# A minibinder for an actinomycete HTH hxlR-type protein

The target was an HTH hxlR-type domain-containing protein from Actinomycetes.

Target sequence: MHDPNSQECQAIRRVLDVLGRSWAGPLLWAMLKGAERYGEIKAGAPGVSDAVLATRLREFTEHGLAERLVDPGPPVQVRYVLTDAGRDTRTLLGELQAYAARHPEVLR

Starting binder: SKEELFDRLMALFNASSPNYTEQDKKDIQEILDEDGDKPIVKEALKKAEELVKKGYSSDDISDSALVFIDEYKENN

This is the structural model for those sequences.
Amino acid sequence: MHDPNSQECQAIRRVLDVLGRSWAGPLLWAMLKGAERYGEIKAGAPGVSDAVLATRLREFTEHGLAERLVDPGPPVQVRYVLTDAGRDTRTLLGELQAYAARHPEVLR
Amino acid sequence: SKEELFDRLMALFNASSPNYTEQDKKDIQEILDEDGDKPIVKEALKKAEELVKKGYSSDDISDSALVFIDEYKENN
Repeated sequence: MHDPNSQECQAIRRVLDVLGRSWAGPLLWAMLKGAERYGEIKAGAPGVSDAVLATRLREFTEHGLAERLVDPGPPVQVRYVLTDAGRDTRTLLGELQAYAARHPEVLR
Repeated sequence: SKEELFDRLMALFNASSPNYTEQDKKDIQEILDEDGDKPIVKEALKKAEELVKKGYSSDDISDSALVFIDEYKENN
């Protein structure tokens, strides 16, 4: 039976379609801690490939979680700056970390 | 594919920084073996060497690589 409030389920799904992508959480966490340049963000997520990193940053920009700012230089500099919506993911990611701490058995 | 070429071009620029890894070295050699005569790879190496000579930081080199690759994608 369909729940007449399926819009709430779709909202959760839509958020997870973005934030549930591989590396999305760790990358946003690095950015929440102040990383804005590509190399800083990559260093904050050890093991991420350049292809995945670039794709996630594009997705964050397209979804309004970050803005890509280019200083023409020289040298050219690129910064990915979290928007208010992007910074608001700190609360969500913090709760995910707290949940993982309370229930490590569900992550084995 | 374009994603594989993107990774390969970023690896060329990152290997020009003081923080390169053994995997970066292997990736660079593979790119040179397979694609070293392609104009875009030659242009990327030339640009990376220029940035290193100017003493730019590894973050500046990475940012320059992003812009370089964006321009390539727009023209191809």

All structures and binding outcomes described here were computed, and none was measured.

## Helix 4 and its neighbors at the interface

Trial 1 made S62T+S64D in helix 4 of the binder, and predicted binding was reduced. Both serines had only grazed the target, S62 at Y38 and S64 at V76. The threonine packed more fully against target Y38, while the aspartate remained marginal. Elsewhere, binder L66 gained contact with target V78, but binder D60 lost its hydrogen bond to target Q77 and binder F6 left target A51. Neither substitution could be blamed individually.

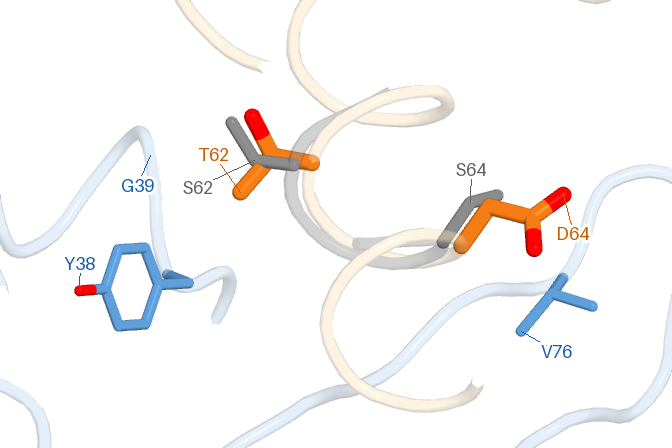
Binder S62T+S64D beside target Y38, G39 and V76, with old side chains in gray, new ones in orange and target residues in blue. In every panel, a dashed line is a polar contact in that particular model; the text counts only contacts that most of the models share.

Trial 2, D7E+D60N+L66K+D70P, came out far behind the starting design in the prediction, with no reliable placement on the target. Binder D7, in helix 1, had contacted target A51. In helix 4, D60 and D70 had formed salt bridges with target R37 and R68, and L66 had rested on target Y38. Removing those charges and putting proline into a helix were both plausible causes.

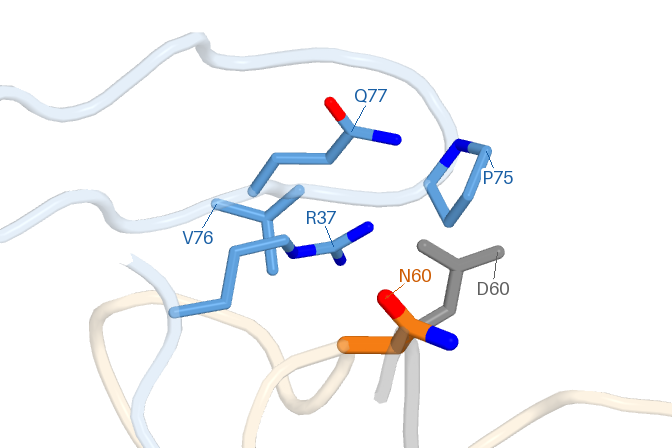
Binder D60N with target R37, P75, V76 and Q77, the variant overlaid on the earlier pose.

In trial 3, D63G alone was predicted to weaken binding greatly, and the complex could not be modelled with confidence. Binder D63 had paired with target R37, packed against Q77 and V78, and hydrogen-bonded to the V78 backbone. Glycine offers no side chain for these interactions and tends to destabilize helices, so the loss pointed to D63 as an anchor.

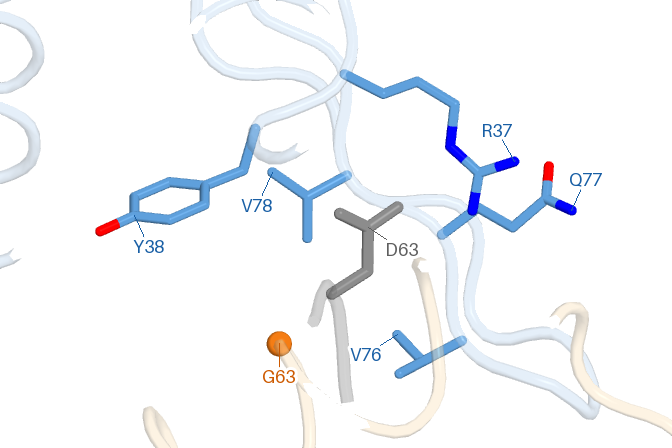
Binder D63G with target R37, Y38, V76, Q77 and V78, superimposed on the earlier pose.

The predicted effect of S64I in trial 4 was strongly negative, leaving the binding mode uncertain. Binder S64 had merely brushed target V76, which did not explain so large a loss. The bulky, branched isoleucine may have crowded this edge of the interface.

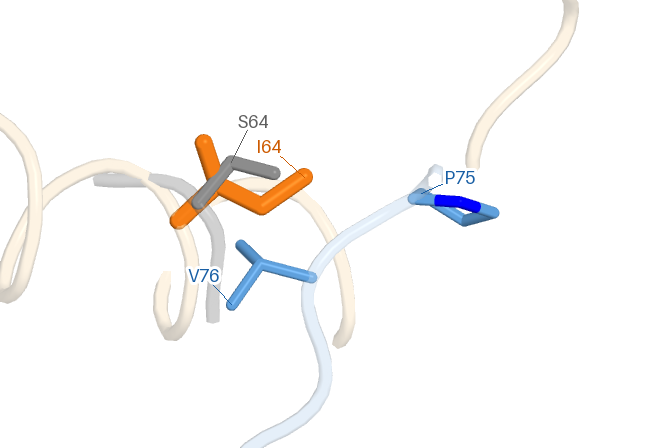
Binder S64I near target P75 and V76, the variant placed on the earlier pose.

Trial 5 tested D63S, and predicted binding was reduced, though less severely than with glycine. The binder's serine kept the hydrogen bond to the target V78 backbone and the packing on Q77 and V78, and it also touched V76. Its link to target R37, however, became an ordinary hydrogen bond. A small polar group apparently did part of the job, while the negative charge added something more.

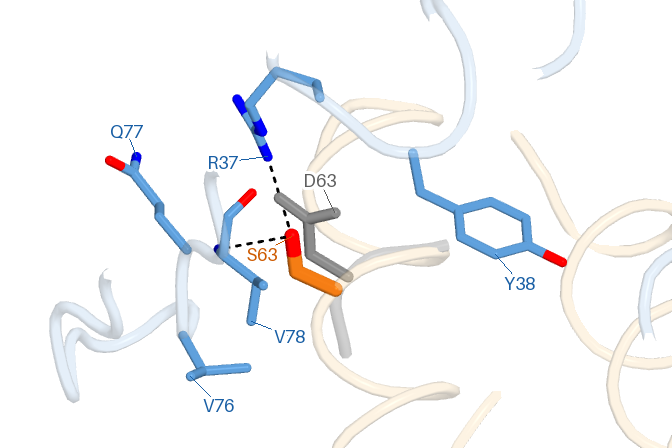
Binder D63S among target R37, Y38, V76, Q77 and V78.

With S62L in trial 6, predicted binding improved, and this variant became the current lead. Where serine had skimmed target Y38, leucine lightly touched both Y38 and G39, and binder E3 gained contact with target A51. These modest changes explained the gain only partly. Leucine may have suited both the helix and the neighboring aromatic ring better than serine did.

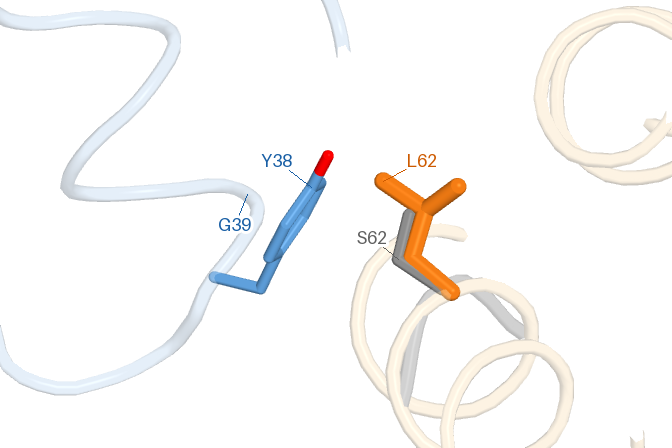
Binder S62L next to target Y38 and G39.

## Helix 1, the loop at position 56 and helix 4

Trial 7 added E3M+D7T+Y56K+D63E to the current lead and was far less likely to bind, by the model, which found no dependable arrangement. Binder E3 and D7 had touched target A51, and the loop residue Y56 had lain against target P75. Glutamate preserved the charge at binder position 63, but its extra length may have spoiled the joint fit to target R37 and the V78 backbone. The accompanying substitutions left that idea unproven.

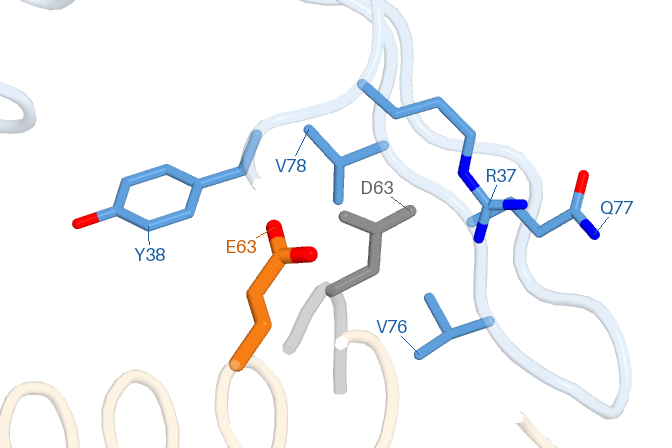
Binder D63E with target R37, Y38, V76, Q77 and V78, overlaid on the earlier pose.

In trial 8, D60S+D63A sharply reduced predicted binding and yielded no trustworthy complex. Both binder aspartates had formed salt bridges with target R37, and they had hydrogen-bonded to target Q77 and the V78 backbone, respectively. Serine and alanine are neutral, so the result was consistent with this arginine needing acidic partners.

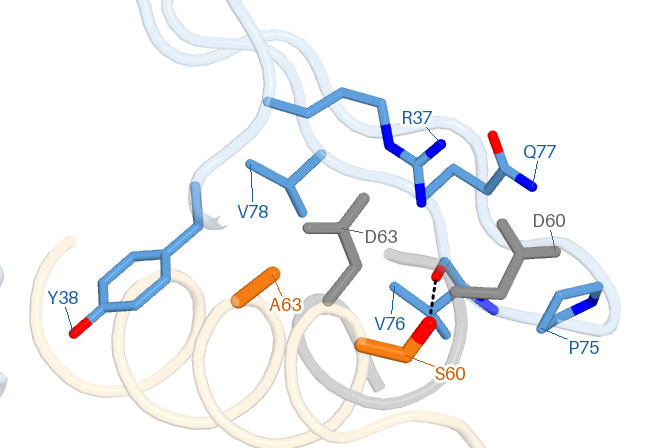
Binder D60S+D63A with target R37, Y38, P75, V76, Q77 and V78.

F6I+Y56N+L62H+S64A, in trial 9, fell far behind in the prediction and could not be positioned reliably. Binder F6 had covered target D50, A51 and A54, and Y56 had packed against target P75, while L62 and S64 had made only glancing contacts. Losing the aromatic rings at 6 and 56 may have stripped away useful packing, although no single cause was isolated.

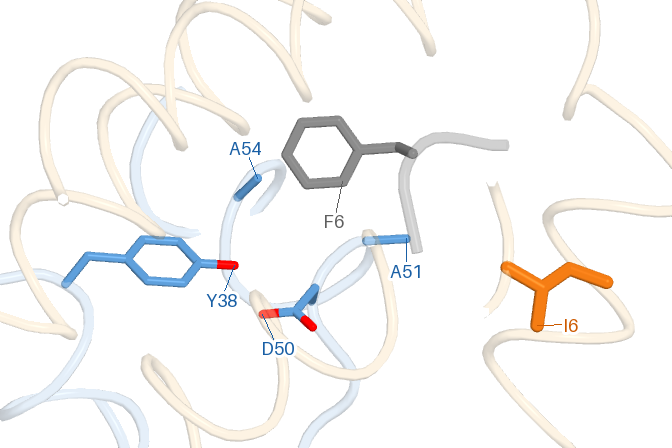
Binder F6I near target Y38, D50, A51 and A54, the variant superimposed on the earlier pose.

Trial 10, E3K+Y56P+L62M+S64A, also had a strongly negative predicted effect, with no clear binding mode. Lysine reversed the charge of binder E3, which had touched target A51, and proline replaced the ring that had met target P75 while constraining the binder's loop. The changes at 62 and 64, by target Y38 and V76, were chemically milder, but their share was unknown.

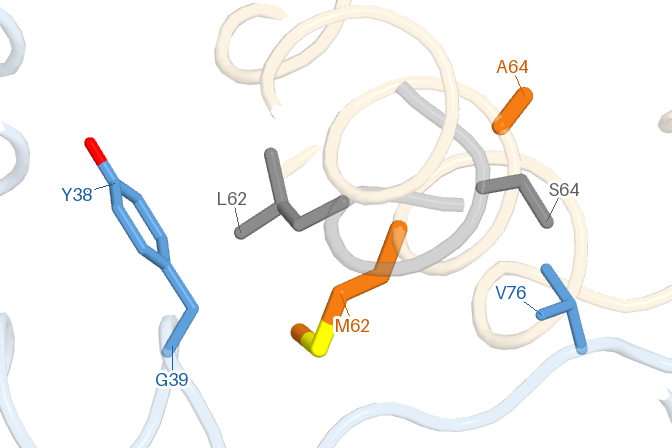
Binder L62M+S64A with target Y38, G39 and V76, laid over the earlier pose.

Y56D+D60E+S64H+D70W was predicted to weaken binding greatly in trial 11, where the binder's placement was again unresolved. The set removed the ring beside target P75, lengthened an acidic partner of R37, added bulk near V76 and eliminated the acid paired with R68. Any of these could have contributed.

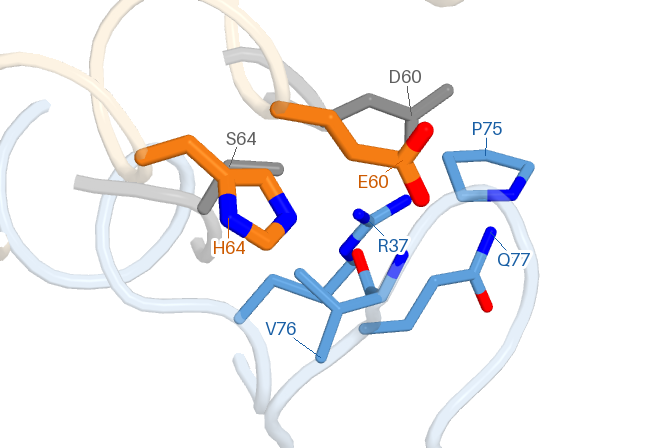
Binder D60E+S64H with target R37, P75, V76 and Q77, overlaid on the earlier pose.

Trial 12 introduced F6P+M10F+K46E+L62A, and predicted binding was much reduced. Proline at binder position 6 gave up the packing on target D50, A51 and A54, and neighboring D7 lost its hydrogen bond to the A51 backbone, suggesting a disturbed helix 1. Binder F10 met target Y38 and D50 as methionine had, A62 only grazed Y38, and position 46 in helix 3 stayed clear of the target. Binder K73 also came near target R58, a potentially repulsive pairing.

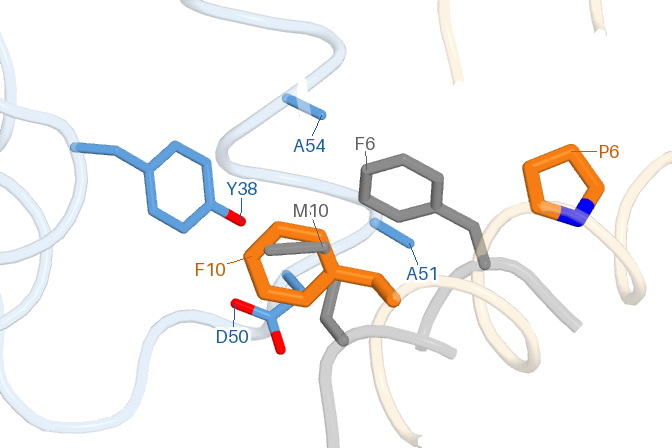
Binder F6P+M10F beside target Y38, D50, A51 and A54.

## Helix 4 near the target's R68 and Y80

In trial 13, D70W by itself left the binder much less likely to bind, by the model, and without a credible docked position. Binder D70 had formed a salt bridge with R68 on a target strand. Tryptophan is neutral and much larger, so lost attraction, crowding or both could have been responsible.

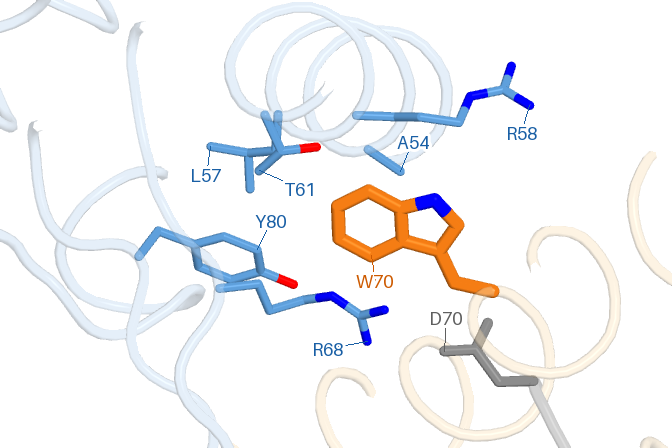
Binder D70W with target A54, L57, R58, T61, R68 and Y80.

Trial 14, Y56H+D70V, likewise came out far behind in the prediction, with an uncertain pose. Histidine offered a smaller, more polar ring to target P75, and valine could not replace the salt bridge to target R68. Because valine is compact, the result hinted that the charge of binder D70 mattered, though Y56H clouded the comparison.

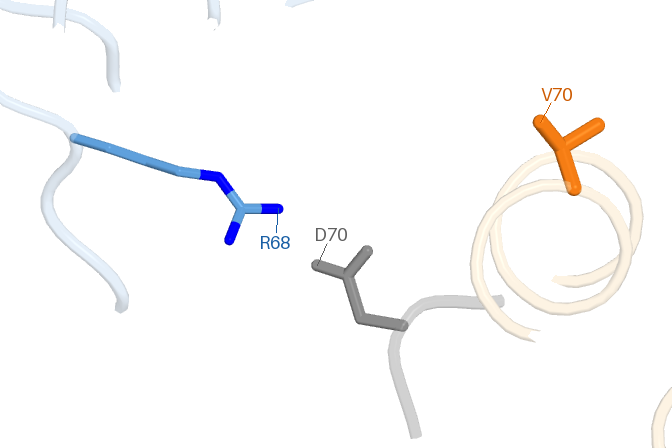
Binder D70V opposite target R68, the variant placed on the earlier pose.

D59N+L66E was predicted to strengthen binding in trial 15, and both substitutions joined S62L in the current lead. Binder D59 had sat near the like-charged target E40, whereas neutral asparagine lightly touched R37, G39 and E40 without that repulsion. Binder E66 kept leucine's packing on target Y38 and added packing and a hydrogen bond with Y80. Helix 1 contacts shifted too: binder E3 and F6 left target A51, F6 also left D50, and D7 gained packing on target A54, a hydrogen bond to T55 and a salt bridge with R58. This trial could not divide the credit.

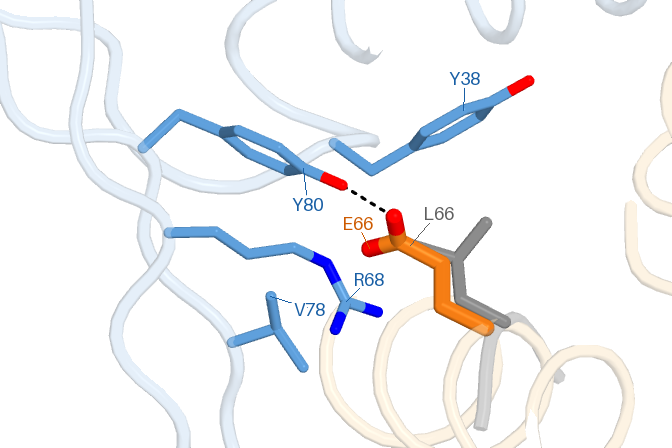
Binder L66E with target Y38, R68, V78 and Y80.

## The binder's periphery and its packing contacts

Trial 16 made S16G+I28R+E34K+S58I, and predicted binding improved, so all were carried into the current lead. These binder positions lay in a loop (16), helix 2 (28 and 34) and helix 4 (58), and none touched the target consistently before or after. Elsewhere, binder E3, D7 and N14 gained packing on target R58, T55 and D50, respectively. Binder A11 left target D50, and binder K73 was no longer close to the like-charged target R58. The benefit was presumably indirect, perhaps through the binder's shape or overall charge.

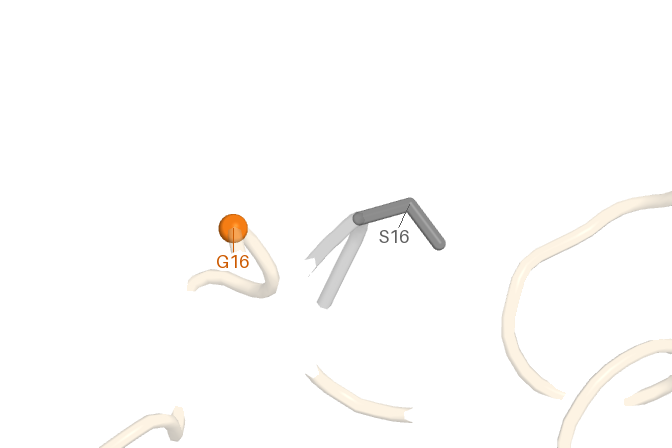
Binder S16G, with the old binder overlaid on the new pose and no target residue near enough to be drawn.

Trial 17 restored leucine with E66L and left predicted binding essentially unchanged, so glutamate was retained. In the current lead, binder E66 had packed on target Y38, V78 and Y80, hydrogen-bonded to Y80 and formed a salt bridge with R68. Leucine kept the packing and exchanged those polar links for a backbone hydrogen bond with R68. The shared packing seemed to matter more than the charge. This also hinted that D59N had driven the gain in trial 15, although the binder had changed in between.

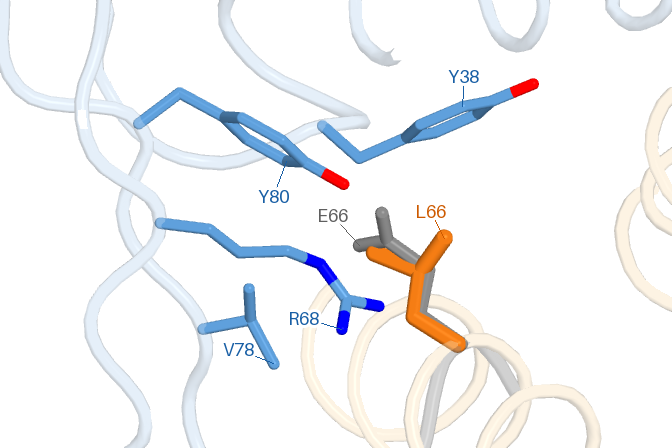
Binder E66L with target Y38, R68, V78 and Y80.

The predicted effect of Y56F in trial 18 was about neutral, and the current lead kept its tyrosine. Phenylalanine touched target P75 more lightly than tyrosine had. Aromatic rings often pack well against proline, and the binder's hydroxyl group appeared dispensable here.

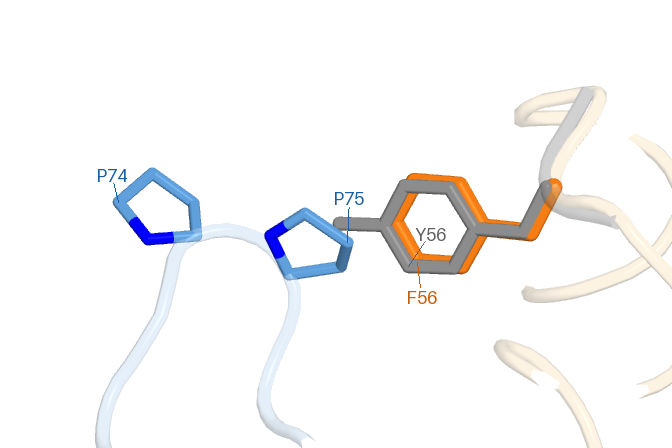
Binder Y56F beside target P74 and P75.

In trial 19, M10I+L62M was predicted to weaken binding. Binder position 10 still packed on target Y38 and D50, and position 62 still packed on Y38. The only contact lost was between binder N19 and target A43, so the contacts explained little. Side-chain shape around the target's tyrosine may have mattered, but the substitutions were not tested separately.

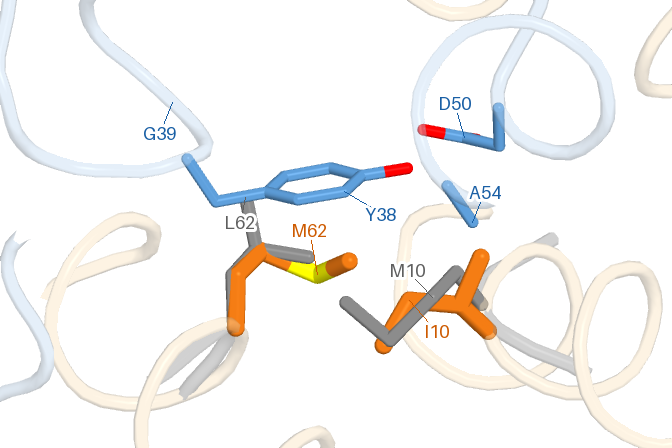
Binder M10I+L62M with target Y38, G39, D50 and A54.

## The interface as a whole

The best design was that of trial 16, carrying S16G+I28R+E34K+S58I+D59N+S62L+L66E. It came out far ahead of the starting design in the prediction, with a confidently modelled interface.

Final binder: SKEELFDRLMALFNAGSPNYTEQDKKDRQEILDKDGDKPIVKEALKKAEELVKKGYSINDILDSAEVFIDEYKENN

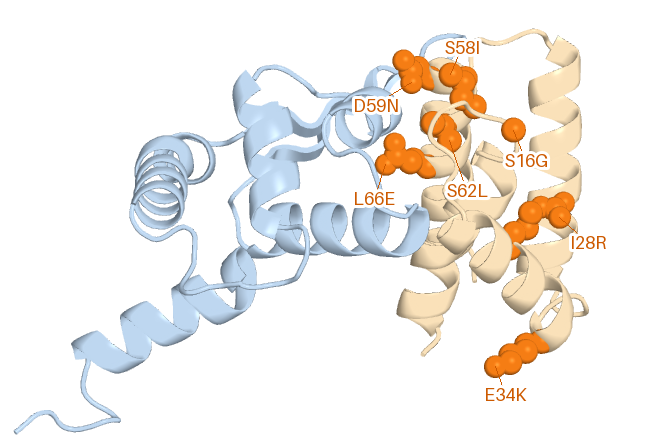
The whole final complex, with the target in pale blue, the binder in pale orange and side chains that differ from the start as orange spheres.

The predictions favored an acidic face on helix 4 directed at the target's arginines. Binder D63, linking target R37 to the V78 backbone, and binder D70, paired with target R68, had the clearest support from single substitutions. Binder D60 also engaged R37, but was only changed in combination. Near target E40, the favored design had a neutral asparagine at binder position 59.

Around target Y38, the predictions favored nonpolar packing from binder M10 and L62, while position 66 accepted glutamate or leucine. Tyrosine and phenylalanine served about equally at binder position 56, opposite target P75. In the final model, binder E3 and D7 paired with target R58, N14 hydrogen-bonded to target D50, and D24 paired with target K42, although the individual value of these contacts was not established.

The predictions argued against removing the charge at binder position 63, placing tryptophan at 70 or replacing the small serine at 64 with isoleucine. Prolines in the contact helices and nonaromatic residues at 56 also appeared only in poorly rated combinations. What the model favored for this target was short acidic side chains at R37 and R68, well-fitted packing around Y38 and P75, and little added bulk beside V76.